Target: Lipocalin/cytosolic fatty-acid binding domain-containing protein, from Euechinoidea.

Target sequence: MVSVDLSGSWKLVSSENLDKFLKACGVGLVHRTMACKVNPTVDIKQDGGGTFEIATRTPLNKQEMRFKVDEVFKGNIPWEKSDREMKASWEDEKLVIRMMDDVDGSEPVFARYIDGEQLVLAQSKKGVESKRYFQRITQTKERNQ

Starting binder: MEEYYERVEEMLQELYEKLKEKYDREKAEKKFLKLMDRLIKFIKESGGDEDDEEFWEKVFKFLRKLLEKVAEKLKKQ

Here is the predicted structure of the unmutated complex.
Amino acid sequence: MVSVDLSGSWKLVSSENLDKFLKACGVGLVHRTMACKVNPTVDIKQDGGGTFEIATRTPLNKQEMRFKVDEVFKGNIPWEKSDREMKASWEDEKLVIRMMDDVDGSEPVFARYIDGEQLVLAQSKKGVESKRYFQRITQTKERNQ
Amino acid sequence: MEEYYERVEEMLQELYEKLKEKYDREKAEKKFLKLMDRLIKFIKESGGDEDDEEFWEKVFKFLRKLLEKVAEKLKKQ
């Protein structure tokens, strides 16, 4: 079967329910305002062996995650200072990242998938969900030969 | 340069707390969000990024001016 390809350079075009989701995560007004008003670009590199590099950039900061699907890795939740042990897996054509220390289902869950031509980042915690929609950055390449 | 981002957040939090000392919560938040819009616009128009020390110098200078203006307004009756 053809696997889902998330690779590319992506620019945020809209967000749903982000402020409410971040409030549910205990994030303060300053952080929430920065997150809601600053539009990131995301670069995803994905190989055929399930290895991912996801880089998120704004003018003020950048974060990177490197991992292999189904292997535990140390990653960072953007609003937390400490790394967490995480694991990515494919669930219904979505790349889902879950916290390894989630014993009661209360920790954040991050899902990335393609919907039409957009990359979607769905984030959920205790029934509160946010979605962020990204459009692929189209760059003019030198002439095809 | 990660410490610069955290310093900006600390300065913005201080600004919000000062606004709450004079205004009720709803009005303080509304004023804070307008100032954030000015800062975000400045950042977007600067053309720099987190790896550029000149960018951060400009951001801190802009923030200090915002804080000074707010402090002056808070002294008025």
């Amino acid at each position: 079967m053809v696997s889902v390809d998330l690779s590319g350079s992506w620019k945020l075009v809209s967000s749903e329910n982000l402020d409410k989701f971040l409030k549910a995560c205990g994030v303060g007004l300053v952080h929430r305002t920065m997150a809601c008003k600053v539009n990131p670009t995301v670069d995803i590199k994905q190989d055929g062996g399930g290895t991912f590099e996801i880089a998120t950039r704004t003018p003020l900061n950048k974060q990177e995650m490197r991992f292999k699907v189904d292997e535990v890795f140390k990653g960072n939740i953007p609003w937390e200072k400490s790394d967490r042990e995480m694991k990515a897996s494919w669930e219904d054509e979505k790349l889902v990242i879950r916290m390894m220390d989630d014993v009661d289902g209360s920790e954040p869950v991050f899902a990335r998938y393609i919907d039409g031509e957009q990359l979607v980042l769905a984030q959920s915690k205790k029934g509160v969900e946010s979605k962020r929609y990204f459009q692929r950055i189209t760059q003019t390449k030198e002439r095809n030969q | 340069m990660e410490e610069y981002y955290e310093r900006v957040e600390e300065m913005l939090q201080e600004l919000y707390e000062k606004l709450k000392e004079k205004y009720d919560r709803e009005k303080a938040e509304k004023k804070f969000l307008k100032l954030m819009d000015r800062l975000i616009k400045f950042i977007k128009e600067s053309g720099g990024d987190e790896d550029d020390e000149e960018f951060w110098e400009k951001v801190f200078k802009f923030l200090r001016k915002l804080l000074e203006k707010v402090a002056e307004k808070l002294k008025k009756q």

All structures and binding effects here are predictions from modelled interfaces, not measurements.

## Step 1: F32->W + D51->N

True or false: with F32->W + D51->N, the binder no longer binds as well as the reference (the best design so far, here the starting binder).

Prediction: True, it binds less well. In helix 2, W32 keeps phenylalanine's contacts with target L29 and V30 and adds T33. In the loop, uncharged N51 gives up the salt bridge to target K62, and binder E29 and E50 also lose contacts. The missing charge pair is a plausible cause, but neither mutation is tested alone.

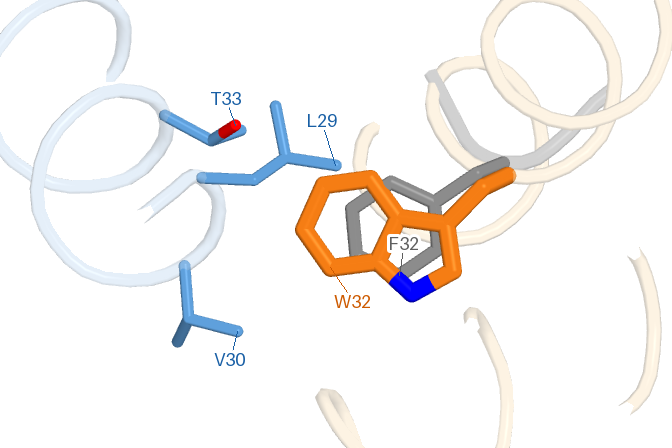
F32->W beside target L29, V30 and T33, with the old side chain gray, the new one orange and target residues blue. Only one of the repeated predictions is pictured each time, with dashes for its possible hydrogen bonds; the text follows the consensus of the predictions, so the two can differ.

## Step 2: L33->S

True or false: the L33->S variant would outperform the reference.

Prediction: False, the two would tie. Leucine in helix 2 rests against target T33, whereas serine hydrogen-bonds to target K37. Binder F32 and M36 now reach T33 and K37 respectively, perhaps offsetting the lost packing.

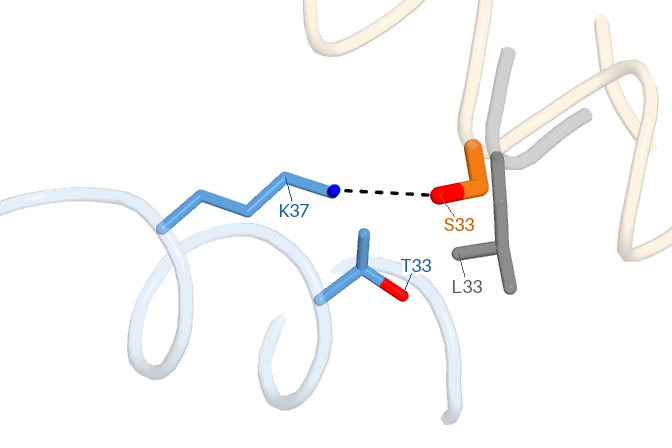
L33->S with target T33 and K37.

## Step 3: K75->R

Tighter or looser binding after K75->R?

Prediction: Neither, really. This helix 3 position keeps its positive charge, and neither side chain engages the target.

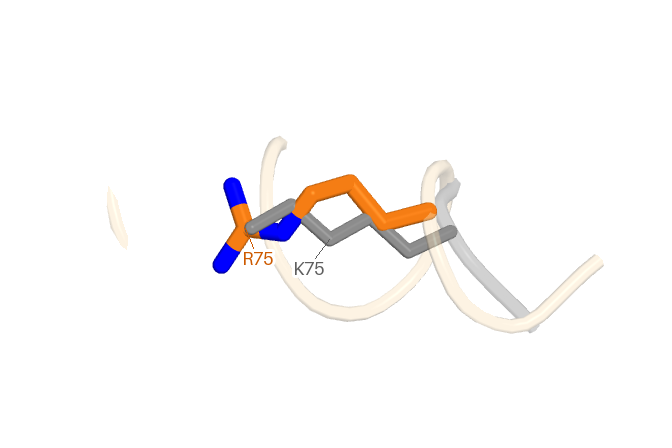
K75->R, with the old binder overlaid on the new pose and no target residue nearby.

## Step 4: Y5->L + D51->Y

Is Y5->L + D51->Y favourable or unfavourable for binding?

Prediction: Unfavourable. In helix 1, position 5 shifts from target L60 to N61. Y51 lies against target T58 and P59 and hydrogen-bonds to the T58 backbone, but the K62 salt bridge is gone. Binder E50 also lets go of P59, L60 and N61. As in step 1, losing D51 accompanies a decline.

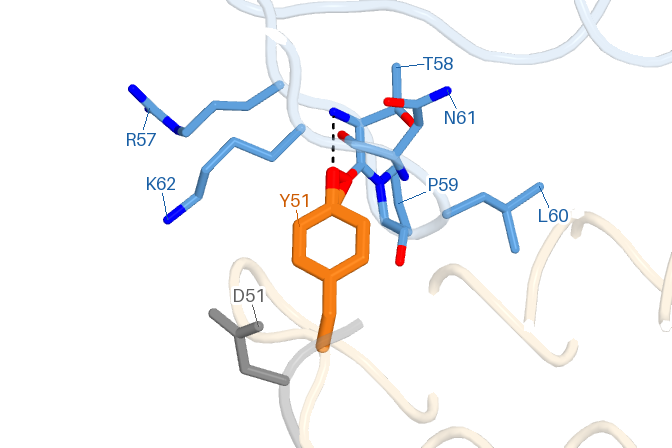
D51->Y along target residues R57 to K62.

## Step 5: E50->W + F55->L

Does E50->W + F55->L enhance binding?

Prediction: No, it greatly reduces binding. In the loop, W50 touches target P59 and L60 but lacks glutamate's contacts with N61 and K62 and its backbone hydrogen bond to P59. In helix 3, the smaller L55 leaves P59 and L60, which phenylalanine covered. Either loss could contribute, and a new contact between binder L12 and target M34 does not compensate.

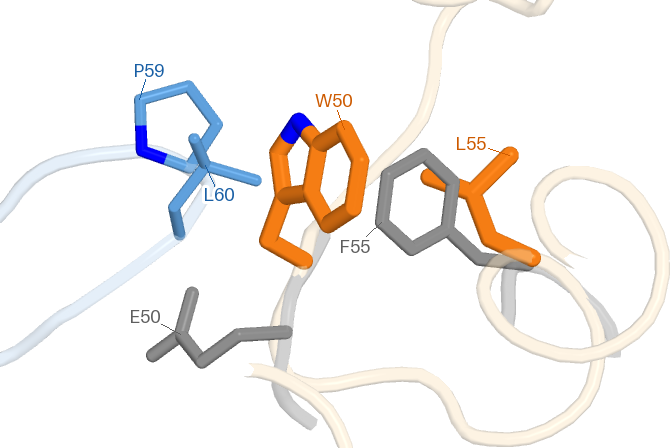
E50->W + F55->L near target P59 and L60, with the old binder overlaid on the new pose.

## Step 6: D52->P

If D52->P were adopted, would it be worth keeping?

Prediction: No, binding declines. Neither residue holds a contact with the target, yet binder E50 loses its backbone bond to target P59 and its packing with L60 and N61. Proline restricts the backbone and may reshape the loop.

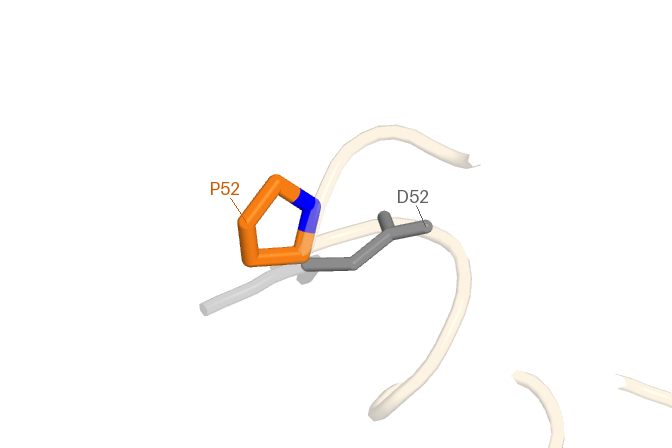
D52->P, with no target residue close enough to show.

## Step 7: D37->A

True or false: with D37->A, the binder falls behind the reference.

Prediction: True, it binds far less well. Binder D37, in helix 2, forms a salt bridge with target K37, which alanine cannot do. The variant cannot be placed reliably on the target, so its contacts are uncertain, but the result suggests that this charge pair anchors the interface.

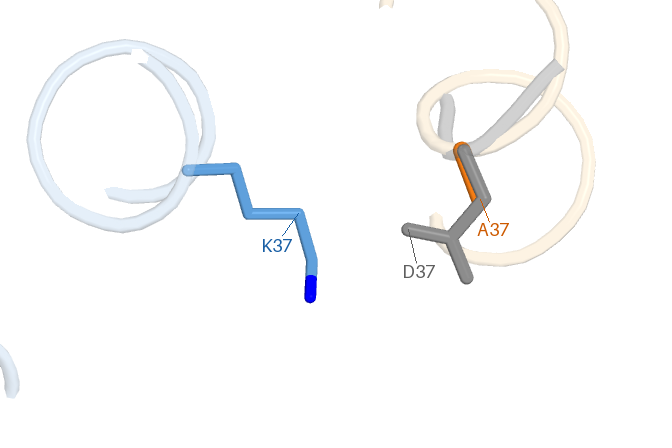
D37->A with target K37.

## Step 8: L12->Y + E50->Q

True or false: the L12->Y + E50->Q variant would outperform the reference.

Prediction: False, it would underperform. Y12, in helix 1, meets target V30 as leucine does. Q50 keeps the contacts with target P59, L60 and N61 and adds a hydrogen bond to the N61 backbone, but leaves K62. Tyrosine's bulk or the lost K62 contact might be responsible.

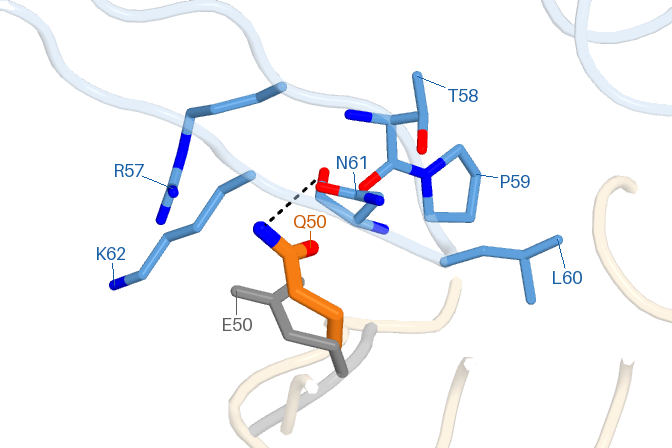
E50->Q along target residues R57 to K62.

## Step 9: D37->E + D49->N

Tighter or looser binding after D37->E + D49->N?

Prediction: About the same. E37 preserves the salt bridge and also lies along the side chain of target K37. Loop position 49 only grazes target P59 in either form. Together with step 7, this suggests that the charge at binder position 37 matters more than its length.

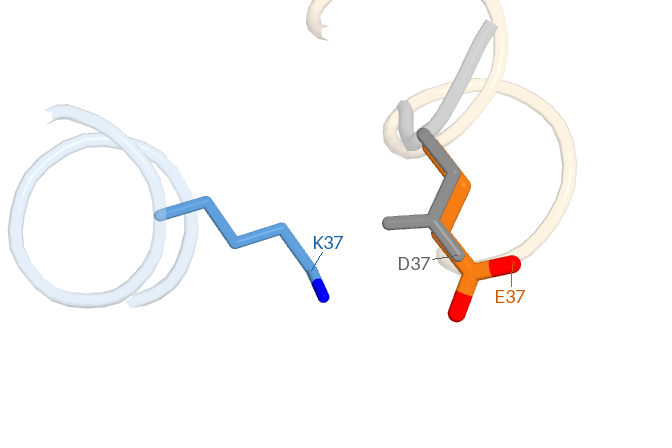
D37->E with target K37.

## Step 10: L33->S + E50->V

Is L33->S + E50->V favourable or unfavourable for binding?

Prediction: Favourable, and this becomes the reference. S33 again trades target T33 for a hydrogen bond to K37, with the same gains by binder F32 and M36. V50 packs against target L60, N61 and K62 without the backbone bond to P59. Since L33->S alone is neutral, the gain points to valine or to the combination. A compact nonpolar side chain may suit the surface around L60.

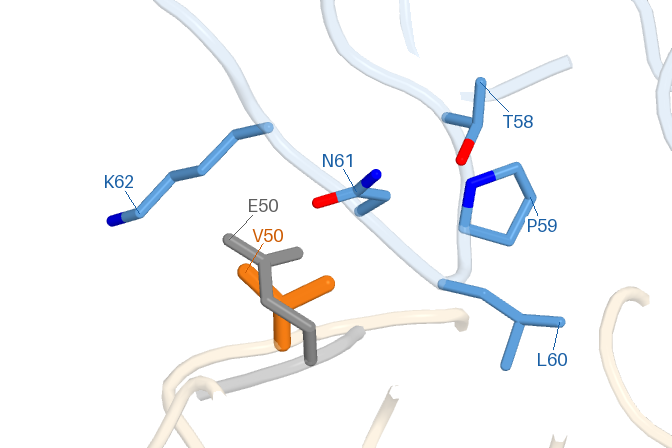
E50->V along target residues T58 to K62.

## Step 11: E9->Y

Does E9->Y enhance binding?

Prediction: Yes, and the variant becomes the reference. Glutamate in helix 1 hydrogen-bonds to target H31, while tyrosine spreads across V30, H31 and M34. Binder I40 also reaches M34, though V50 leaves target N61. Removing a charge beside this largely nonpolar patch may help, as may the added packing.

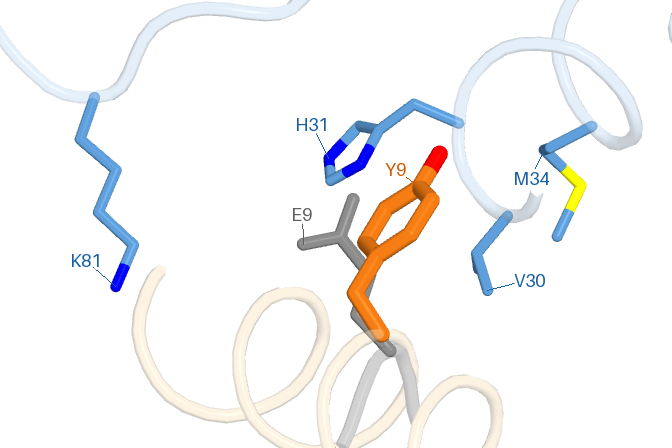
E9->Y with target V30, H31, M34 and K81.

## Step 12: Y5->L + M36->A

Would Y5->L + M36->A be worth keeping?

Prediction: Yes, binding improves, giving a new reference. L5 touches target L60 as well as N61, which tyrosine alone touches at this stage. In helix 2, A36 keeps target K37 but gives up methionine's contacts with T33 and M34. Binder L12 gains M34 and Y16 gains V30, while Q13 and F55 slip from V30 and L60 respectively. Smaller side chains may let the helices settle differently, though the credit cannot be divided.

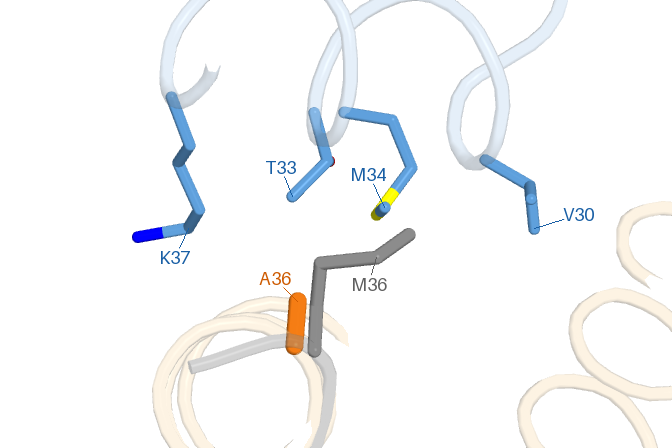
M36->A with target V30, T33, M34 and K37.

## Step 13: Q13->E

True or false: with Q13->E, the binder no longer binds as well as the reference.

Prediction: False; it binds about as well. Glutamine in helix 1 only brushes target V30. Glutamate makes fuller contact but forms no salt bridge.

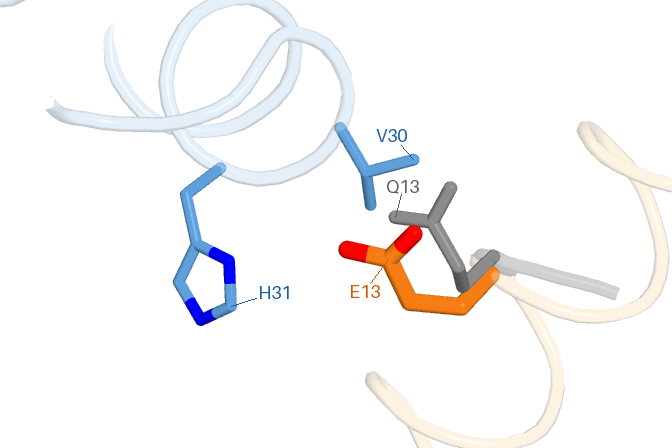
Q13->E near target V30 and H31.

## Step 14: Q13->E + G47->V

True or false: the Q13->E + G47->V variant would outperform the reference.

Prediction: False, the two would tie. E13 again rests on target V30, and loop position 47 has no lasting target contact as glycine or valine. The reference still carries Q13 and G47.

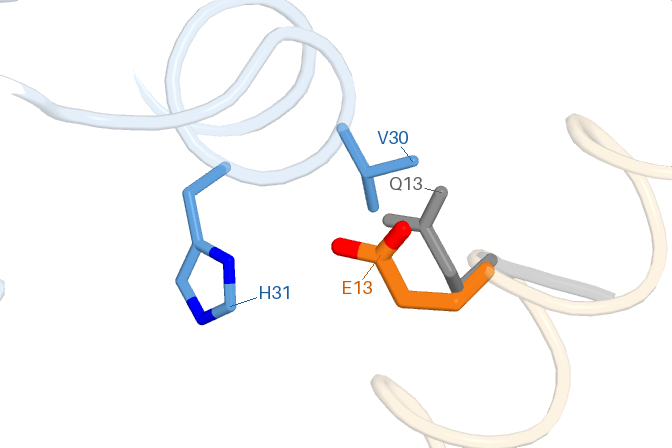
Q13->E from this pair, beside target V30 and H31.

## Step 15: Y9->L + I43->V

Tighter or looser binding after Y9->L + I43->V?

Prediction: Neither, really. L9 only skims the target residues that tyrosine covers, V30, H31 and M34. In helix 2, V43 retains isoleucine's contacts with target P59 and L60. Binder Q13 and V50 regain V30 and N61 respectively, possibly making up for the missing ring.

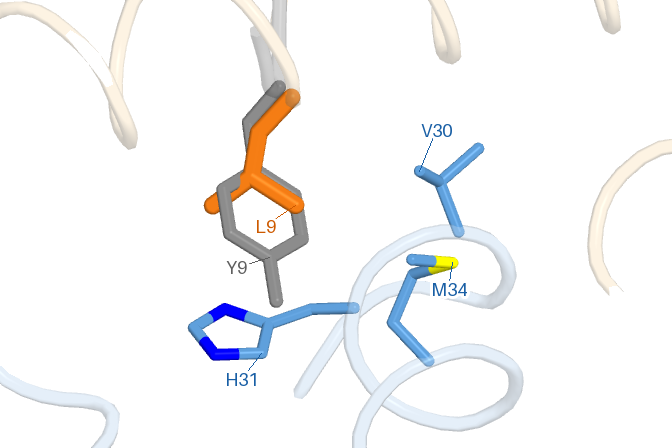
Y9->L with target V30, H31 and M34.

## Step 16: I40->M

Is I40->M favourable or unfavourable for binding?

Prediction: Neither; it looks neutral. This helix 2 position keeps target M34 and exchanges K37 for V38, so either nonpolar side chain seems to serve.

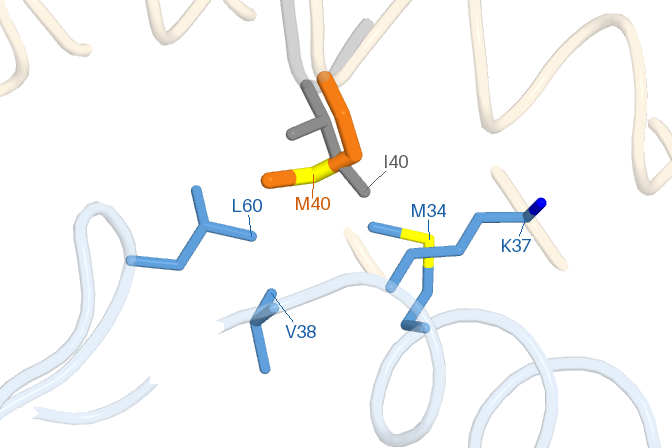
I40->M with target M34, K37, V38 and L60.

## Step 17: L12->W

Does L12->W enhance binding?

Prediction: No, it greatly reduces binding. Tryptophan touches target V30 and M34 just as leucine does. Binder Q13 gains V30, while F32 loses target L29. These small shifts do not explain so large a drop. Crowding is a reasonable inference, and would also fit Y12 in step 8.

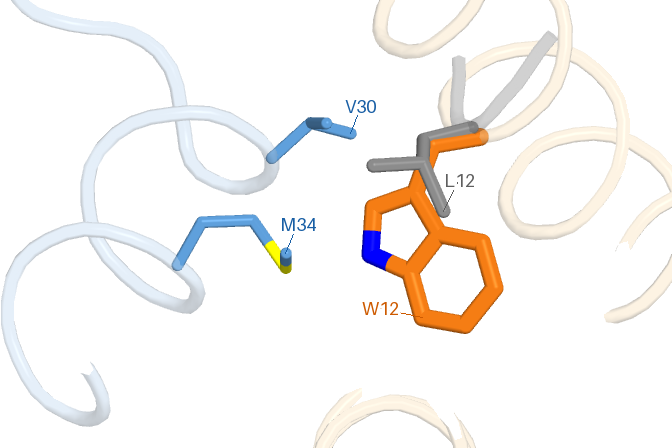
L12->W against target V30 and M34.

## Step 18: Y9->N + W56->F

If Y9->N + W56->F were adopted, would it be worth keeping?

Prediction: Not especially; binding barely changes. N9 only grazes target V30 and H31, and both it and binder I40 lose M34. In helix 3, F56 keeps tryptophan's contact with target L60. Binder V50 gains P59 and N61, including a backbone hydrogen bond to P59. As in step 15, the ring at position 9 appears dispensable, so losing glutamate may explain much of step 11.

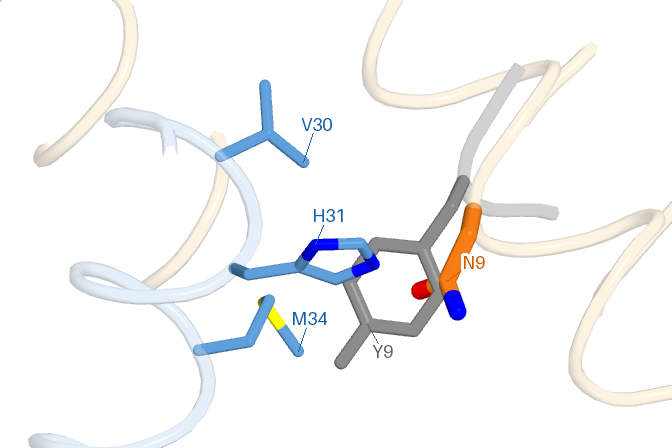
Y9->N with target V30, H31 and M34.

## The resulting design

The best design comes from step 12 and carries Y5->L + E9->Y + L33->S + M36->A + E50->V. It has a confidently modelled interface and is predicted to bind far better than the starting binder.

Final binder: MEEYLERVYEMLQELYEKLKEKYDREKAEKKFSKLADRLIKFIKESGGDVDDEEFWEKVFKFLRKLLEKVAEKLKKQ

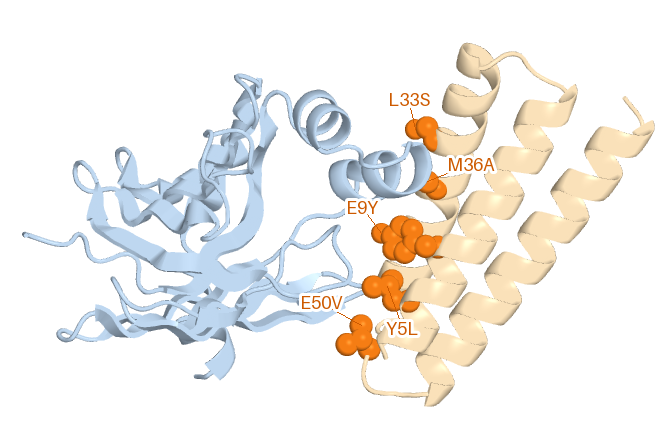
The final complex, with the target pale blue, the binder pale orange and the changed side chains as orange spheres.

## What does this target want from a binder?

The predictions favor nonpolar cover for the target's helical patch of L29, V30 and M34, supplied by binder L12, Y16, F32 and I40. Position 12 does best as leucine, while position 40 also accepts methionine. Position 9 fares better uncharged, with tyrosine giving the broadest contact.

At target K37, they favor an acid at binder position 37, with small S33 and A36 alongside. Around target P59 and L60, they favor nonpolar side chains at binder positions 5, 43, 50 and 56, with compact valine at 50. Binder D51 is best kept for its salt bridge to target K62, although it is only tested in paired mutations.

The clearest things to avoid are removing the acid at binder position 37, tryptophan at 12, proline at 52 and the combination E50->W + F55->L.